User: How does a small helical binder hold a largely helical target whose surface mixes greasy methionines, leucines and valines with charged side chains? The target is a YbaB/EbfC DNA-binding family protein from Nocardioides.

Target sequence: MTESSDQWVEQLRGESIRQLEAIQQMQDELAQVYGEAEAARGLVSVRVTPAGMPTRLHLDAEATRLPPDELADHIMAAIGDATVQASQRMQAVVGQVVPADELDAMMRGTVSEADRTSVREQLDALRAEVR

Starting binder, 86 residues: MDDRARKFAENAELWDELMQLLDSAASEAKQPQEELDKEFEKVKGMPPEEREEGEKEVKKRSKRNFKRFIKIIADVFAELLSARKR

Expert: It has to cover nonpolar patches without crowding them or stranding charges away from water. The structures and outcomes here are all computed, and none has been tested experimentally. Each candidate is compared with the baseline, the best design so far.

User: Binder L18, in helix 1, only grazes target R116. Would swapping the baseline for the L18F candidate improve predicted binding?

Expert: Yes, a predicted improvement, and L18F is carried forward. F18 has no consistent target partner in this model, so the contacts don't explain the gain.

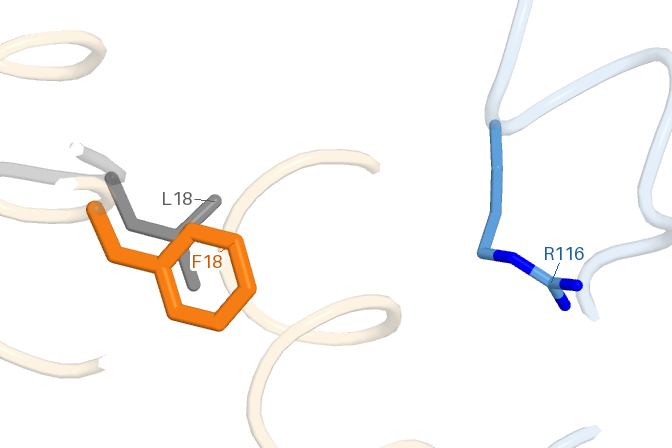
L18F near target R116, with the old side chain gray, the new one orange and target residues blue. Dashes in these pictures mark polar contacts in a single prediction; the description keeps to bonds found in a majority of the models.

User: In helix 1, E17 forms a salt bridge with target R120, and L22 brushes target M26, Q27 and L30. Is E17Y/L22N predicted to beat the baseline?

Expert: No, a step backward, with no reliable placement of the binder. Losing a charge pair or putting an amide beside greasy residues could each be responsible.

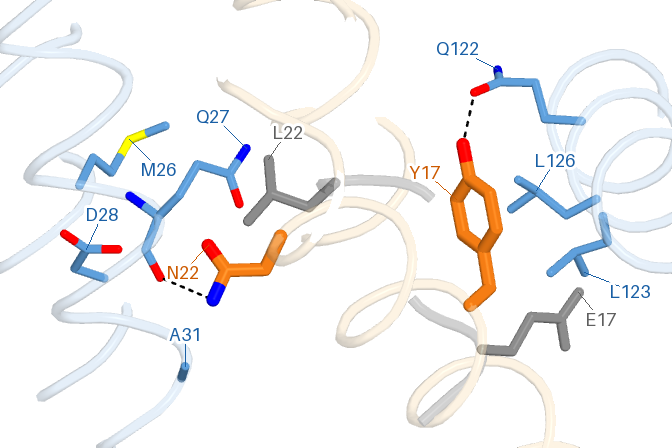
E17Y/L22N with target M26, Q27, Q122 and L123.

User: Binder E28 pairs with target R127, and R68, in helix 2, with target E129. What is the expected effect of E28S/R68E?

Expert: Essentially none, so the baseline stays. S28 skims target L126 and E129, and E68 skims Q122. Binder E17 picks up target R127, which may offset the lost salt bridges.

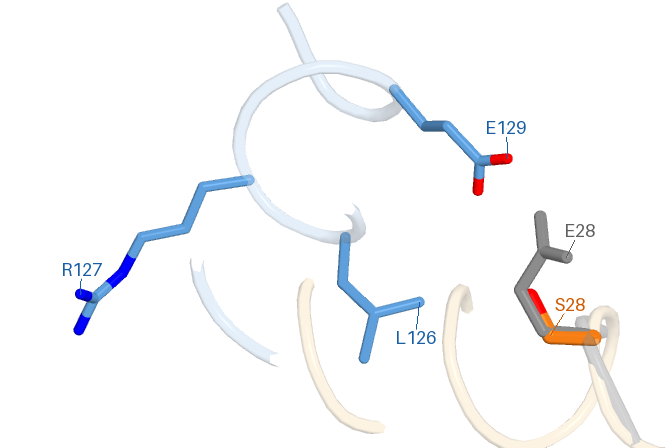
E28S with target L126, R127 and E129.

User: Binder N11 rests on target A51 and hydrogen-bonds to its backbone, while P47, in the binder's loop, has no regular partner. Is N11A/P47S an upgrade?

Expert: Yes, a predicted upgrade, and both mutations join the baseline. A11 sits against target A51 and M53, while S47 stays uninvolved. A small, helix-friendly methyl may suit that target loop, though neither mutation is tested alone.

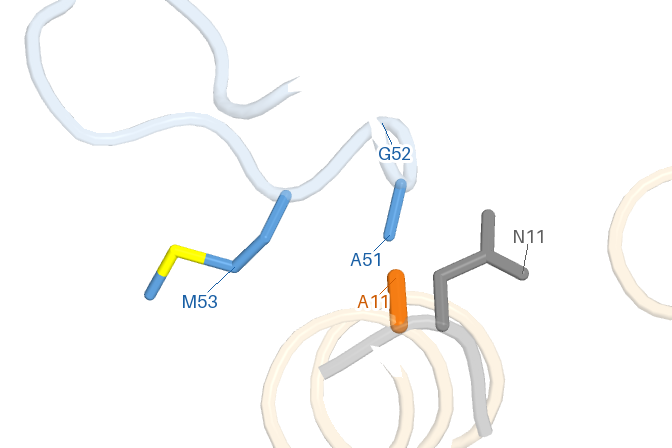
N11A with target A51, G52 and M53.

User: In helix 2, F66 touches target Q19, and F77 touches L30, M90, V94 and M106. Binder R84 lies along target A51 and T83, hydrogen-bonding to S87 and the P50 backbone. Your call on F66W/F77V/R84A: keep, cut or indifferent?

Expert: Indifferent; predicted binding is flat, and the baseline stands. W66 spreads across target Q19, I23 and V97, V77 meets V94 and L103, and A84 loses the hydrogen bonds. The larger ring may compensate for the truncations.

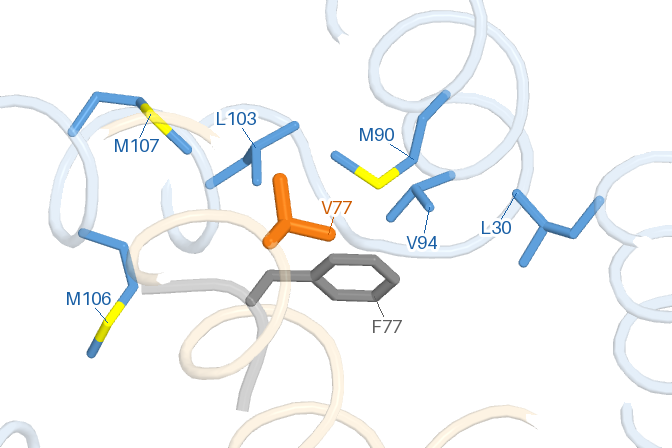
F77V with target L30, M90, V94, L103 and M106.

User: Binder K71, in helix 2, forms a salt bridge with target E102. Is predicted binding worse or better with K71P?

Expert: Far worse, and no credible complex emerges. Proline removes the charge and lacks the backbone NH a helix needs, so it probably distorts this interface helix.

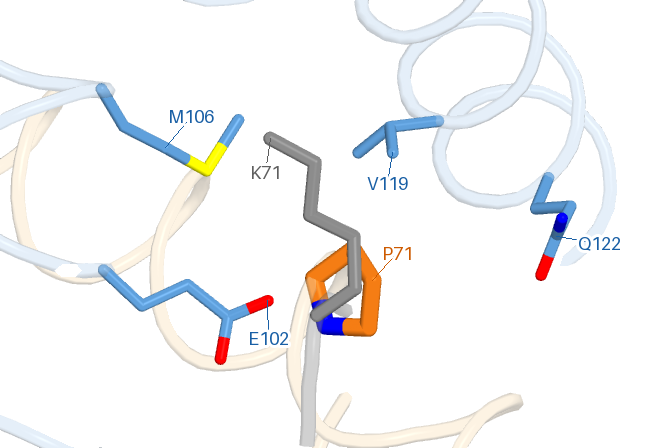
K71P with target E102, M106, V119 and Q122.

User: Binder A25 makes no stable target contact, and R51 just reaches target S5 and D6. Would switching to A25L/R51H help?

Expert: No, a large predicted setback, leaving the binding arrangement uncertain. Leucine may need more room than position 25 offers, but the histidine could also be at fault.

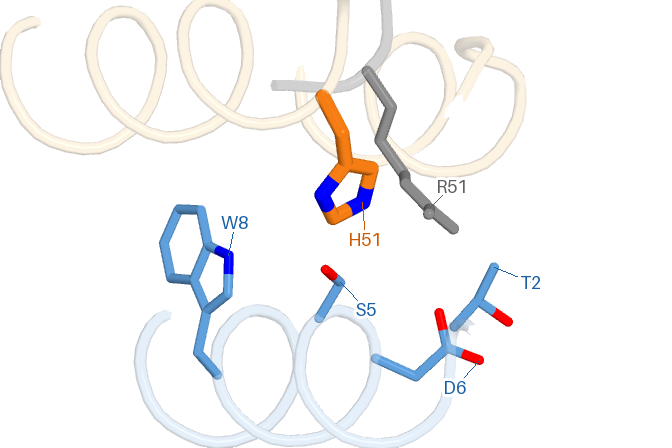
R51H, laid onto the earlier design's pose, with target T2, S5, D6 and W8.

User: Binder I73, in helix 2, leans on target M26. Is I73T predicted to improve on the baseline?

Expert: No, it is a step backward. T73 touches target M26, V94 and V98, but having more neighbors need not mean a better fit. Its hydroxyl is probably poorly satisfied among these nonpolar side chains.

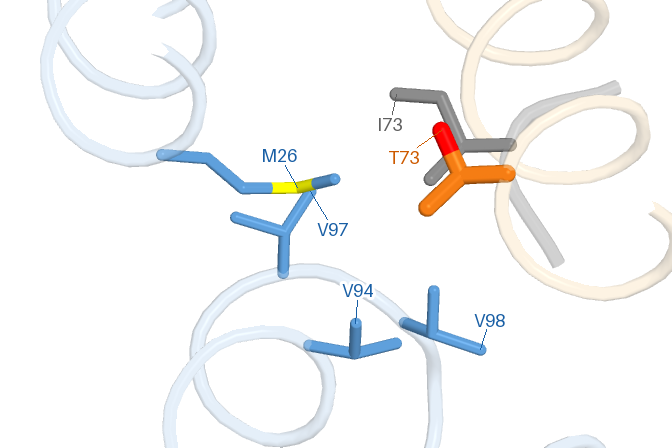
I73T with target M26, V94, V97 and V98.

User: Binder S24 and E28 have no lasting partners in the present baseline, and F69 contacts target I23. What should I expect from S24T/E28R/F69Y?

Expert: No real change in predicted binding, so none is retained. T24 reaches target L126 and V130, R28 touches L126 and pairs with E129, and Y69 loses I23. Gains and losses may cancel. Position 28 appears tolerant, having now accepted serine and arginine.

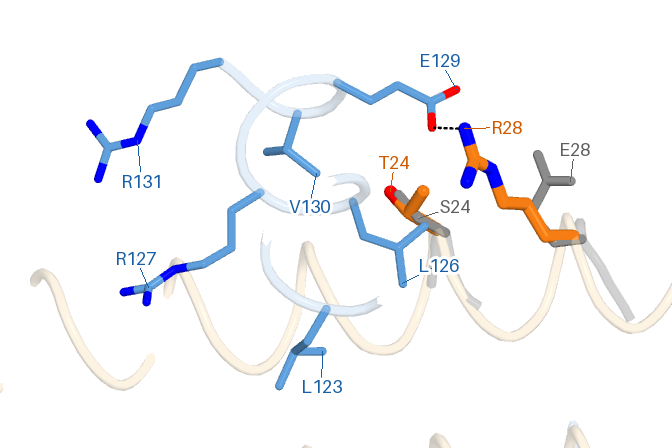
E28R and S24T with target L126, R127, E129 and V130.

User: Binder L81, late in helix 2, lightly touches target S87, M90 and M106. Is L81I an upgrade?

Expert: No, a predicted sideways move, and leucine stays. I81 settles against target M107, suggesting that either isomer serves at this lightly engaged position.

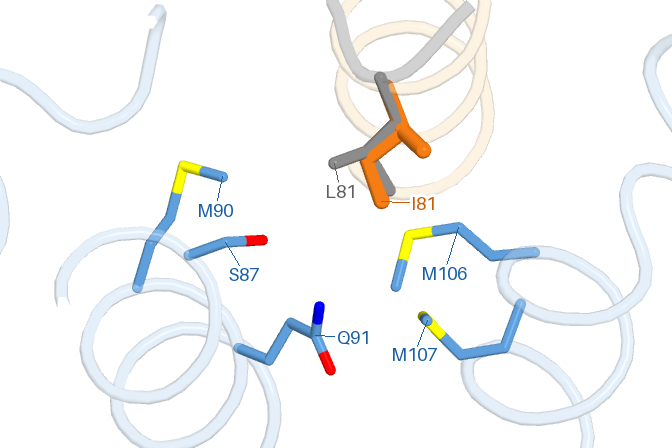
L81I with target S87, M90, M106 and M107.

User: Along helix 1, F8 meets target P54 and I79, L14 meets A51, and F40 meets V9, L12 and R13. Keep, cut or indifferent on F8Y/L14F/F40Y?

Expert: Cut; predicted binding worsens sharply, with no dependable docking. The added hydroxyls may be unwelcome on nonpolar patches, or F14 may crowd the target loop. These causes can't be separated.

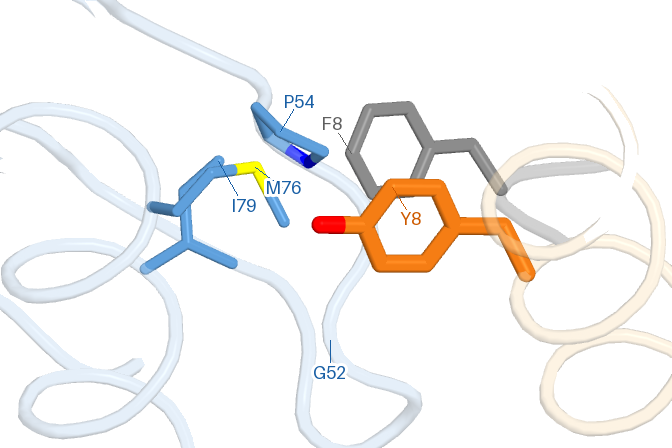
F8Y with target G52, P54, M76 and I79.

User: Binder W15 lies against target T49, P50 and M90, and I70 against V97 and V98. Is binding expected to be worse or better with W15M/I70F?

Expert: Much worse, and the binder's position is unresolved. Both replacements are hydrophobic, so shape is the likelier problem: methionine lacks the broad indole face, and phenylalanine may not fit beside the valines.

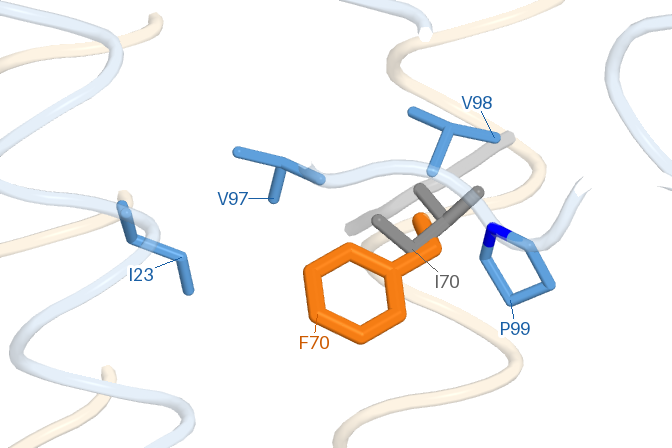
I70F with target I23, V97, V98 and P99.

User: In helix 2, S62 grazes target S16, and D75 is at the fringe of V111, V119 and Q122. Would S62F/D75Y improve on the baseline?

Expert: Yes, a large predicted improvement, and both are carried forward. F62 lies along target L12, E15, S16 and Q19, while Y75 covers M106, V119 and L123. The rings plausibly fill space the small polar residues left open, though their separate shares are unknown.

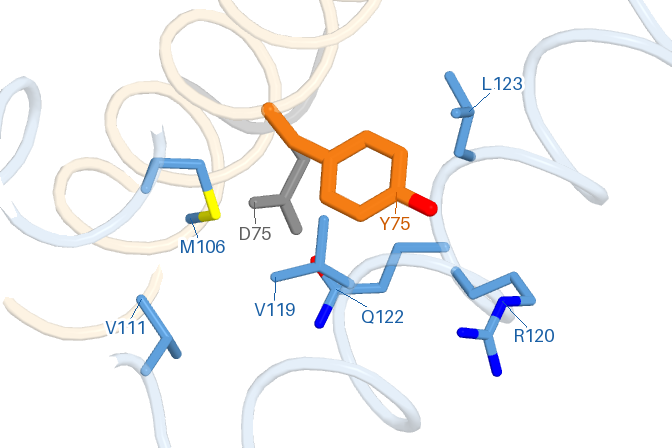
D75Y with target M106, V111, V119, Q122 and L123.

User: Binder R4, early in helix 1, contacts target M76, and I70 still sits on V97 and V98. Is R4Q/I70N predicted to be an improvement?

Expert: No, a long step backward. Q4 keeps target M76, whereas N70 only skims the region around V97 and V98. That suggests the cost comes from replacing a hydrophobic contact with an amide.

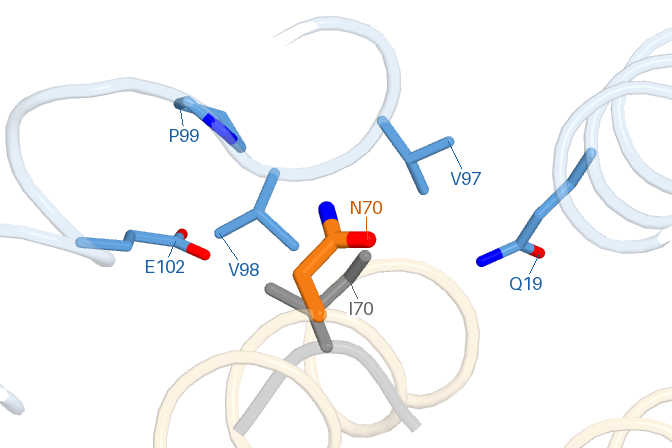
I70N with target Q19, V97, V98, P99 and E102.

User: Binder A25 now brushes target L126, and A74 nestles against L103 and M106. What is the expected effect of A25Y/A74L?

Expert: It is expected to diminish binding greatly, and no trustworthy pose results. Either larger side chain could prop the surfaces apart. Both candidates that enlarge A25 fare badly, though each carries another mutation.

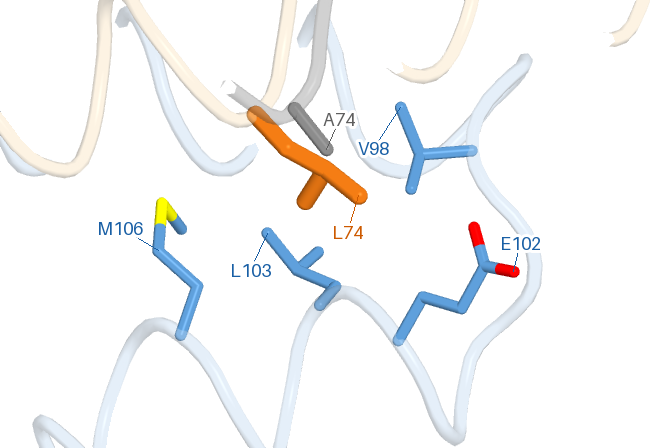
A74L with target V98, E102, L103 and M106.

User: Binder D37, in helix 1, makes a salt bridge with target R13. Is D37I an upgrade?

Expert: No, a predicted downgrade. I37 touches target R13, S16 and I17, but that apparently doesn't repay the loss of the arginine's charge partner.

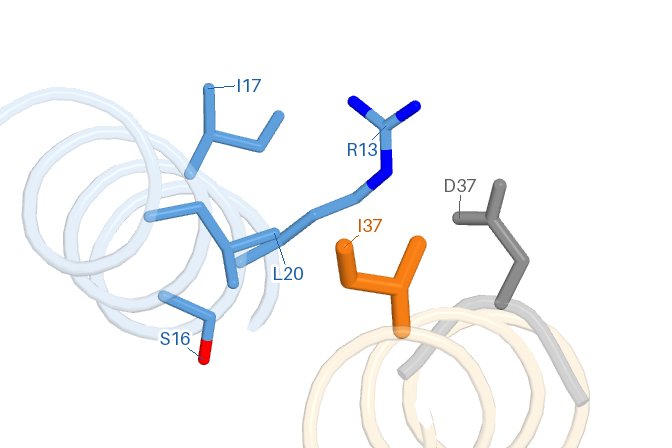
D37I with target R13, S16, I17 and L20, the old binder laid onto the new pose.

User: Binder A26 touches target Q27, K59 touches W8, and I70 touches V97 and V98. Keep, cut or indifferent on A26Q/K59L/I70N?

Expert: Cut; predicted binding worsens. Q26 hydrogen-bonds to target Q24 and L59 meets W8 and L12, but N70 trades the valines for P99. Suspicion again falls on N70, perhaps cushioned here by the other mutations.

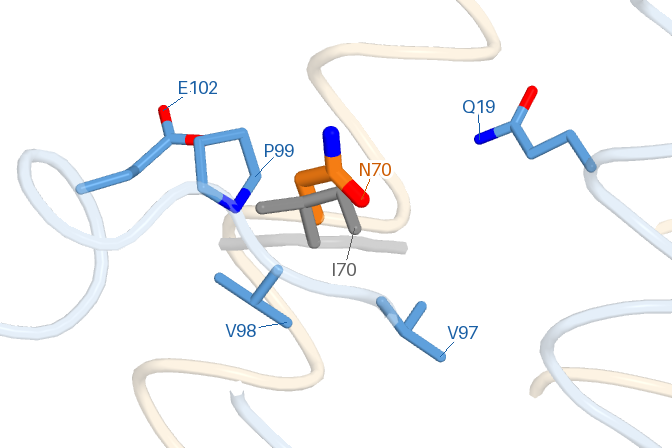
I70N with target Q19, V97, V98, P99 and E102.

User: In this baseline, binder F18 rests on target L30 and M90. Binder E55 lies against target W8 and hydrogen-bonds to it and S5. Worse or better with F18H/E55L?

Expert: Far worse, by prediction. H18 loses its hold on the target, and L55 touches W8 and V9 without the hydrogen bonds. Histidine may be too polar for the L30 and M90 patch, though either mutation could contribute.

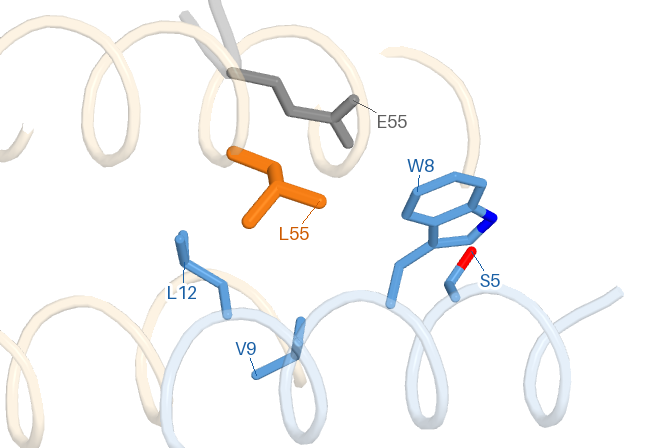
E55L with target S5, W8, V9 and L12.

User: Binder R4 contacts target M76, A29 glances off L20 and I23, and K44 touches M1. Would swapping the baseline for R4Q/A29V/K44E help?

Expert: Yes, a predicted improvement, and all three are kept. Q4 retains target M76, V29 brushes I23, and E44 has no persistent partner, so the contacts offer no clear explanation. The presence of R4Q here does strengthen the case against I70N.

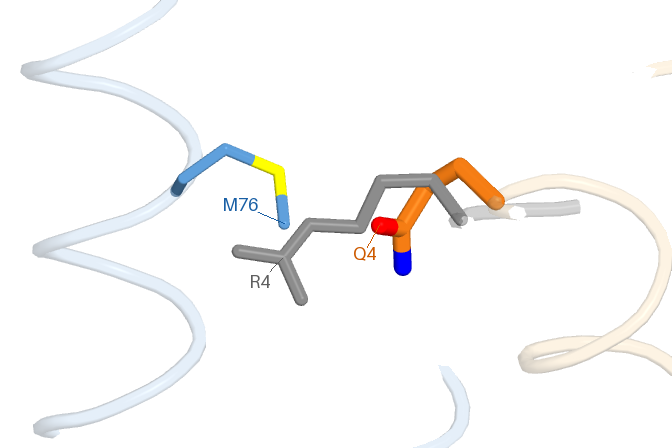
R4Q with target M76.

User: Which design comes out best overall?

Expert: That candidate, which carries R4Q/N11A/L18F/A29V/K44E/P47S/S62F/D75Y. Its predicted binding is far better than the start's, and its interface is modelled with confidence.

Final sequence: MDDQARKFAEAAELWDEFMQLLDSAASEVKQPQEELDKEFEKVEGMSPEEREEGEKEVKKRFKRNFKRFIKIIAYVFAELLSARKR

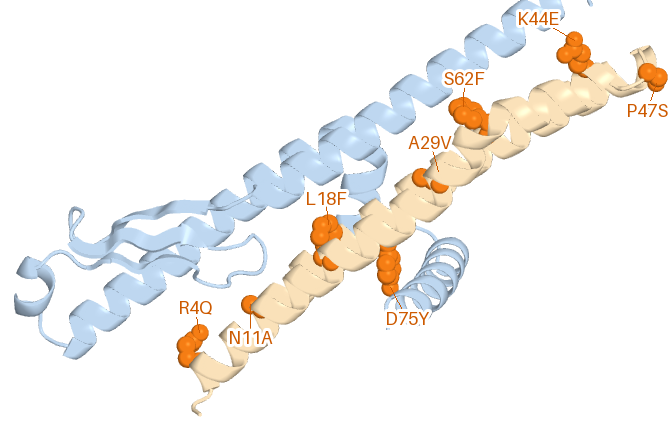
The whole final complex, with the target pale blue, the binder pale orange and side chains that differ from the start as orange spheres.

User: So what does this target want from a binder?

Expert: The predictions favor well-fitted hydrophobic side chains along both helices. On binder helix 1, F8 covers target P54 and I79, W15 covers P50 and M90, F18 covers L30 and M90, and F40 covers V9 and L12. On helix 2, they favor aliphatic I70 and I73 around target V97 and V98, and aromatics at 62 and 75, facing target L12 to Q19 and M106, V119 and L123 respectively.

They also favor small residues at binder 11, 25 and 74, and an acid at 37 for target R13. Binder 28 and 81 look more forgiving.

The things to avoid are proline within helix 2, polar replacements at 18, 70 and 73, and extra bulk where the fit is already close. Only positions 18, 37, 71, 73 and 81 are mutated singly, so the other preferences are less certain.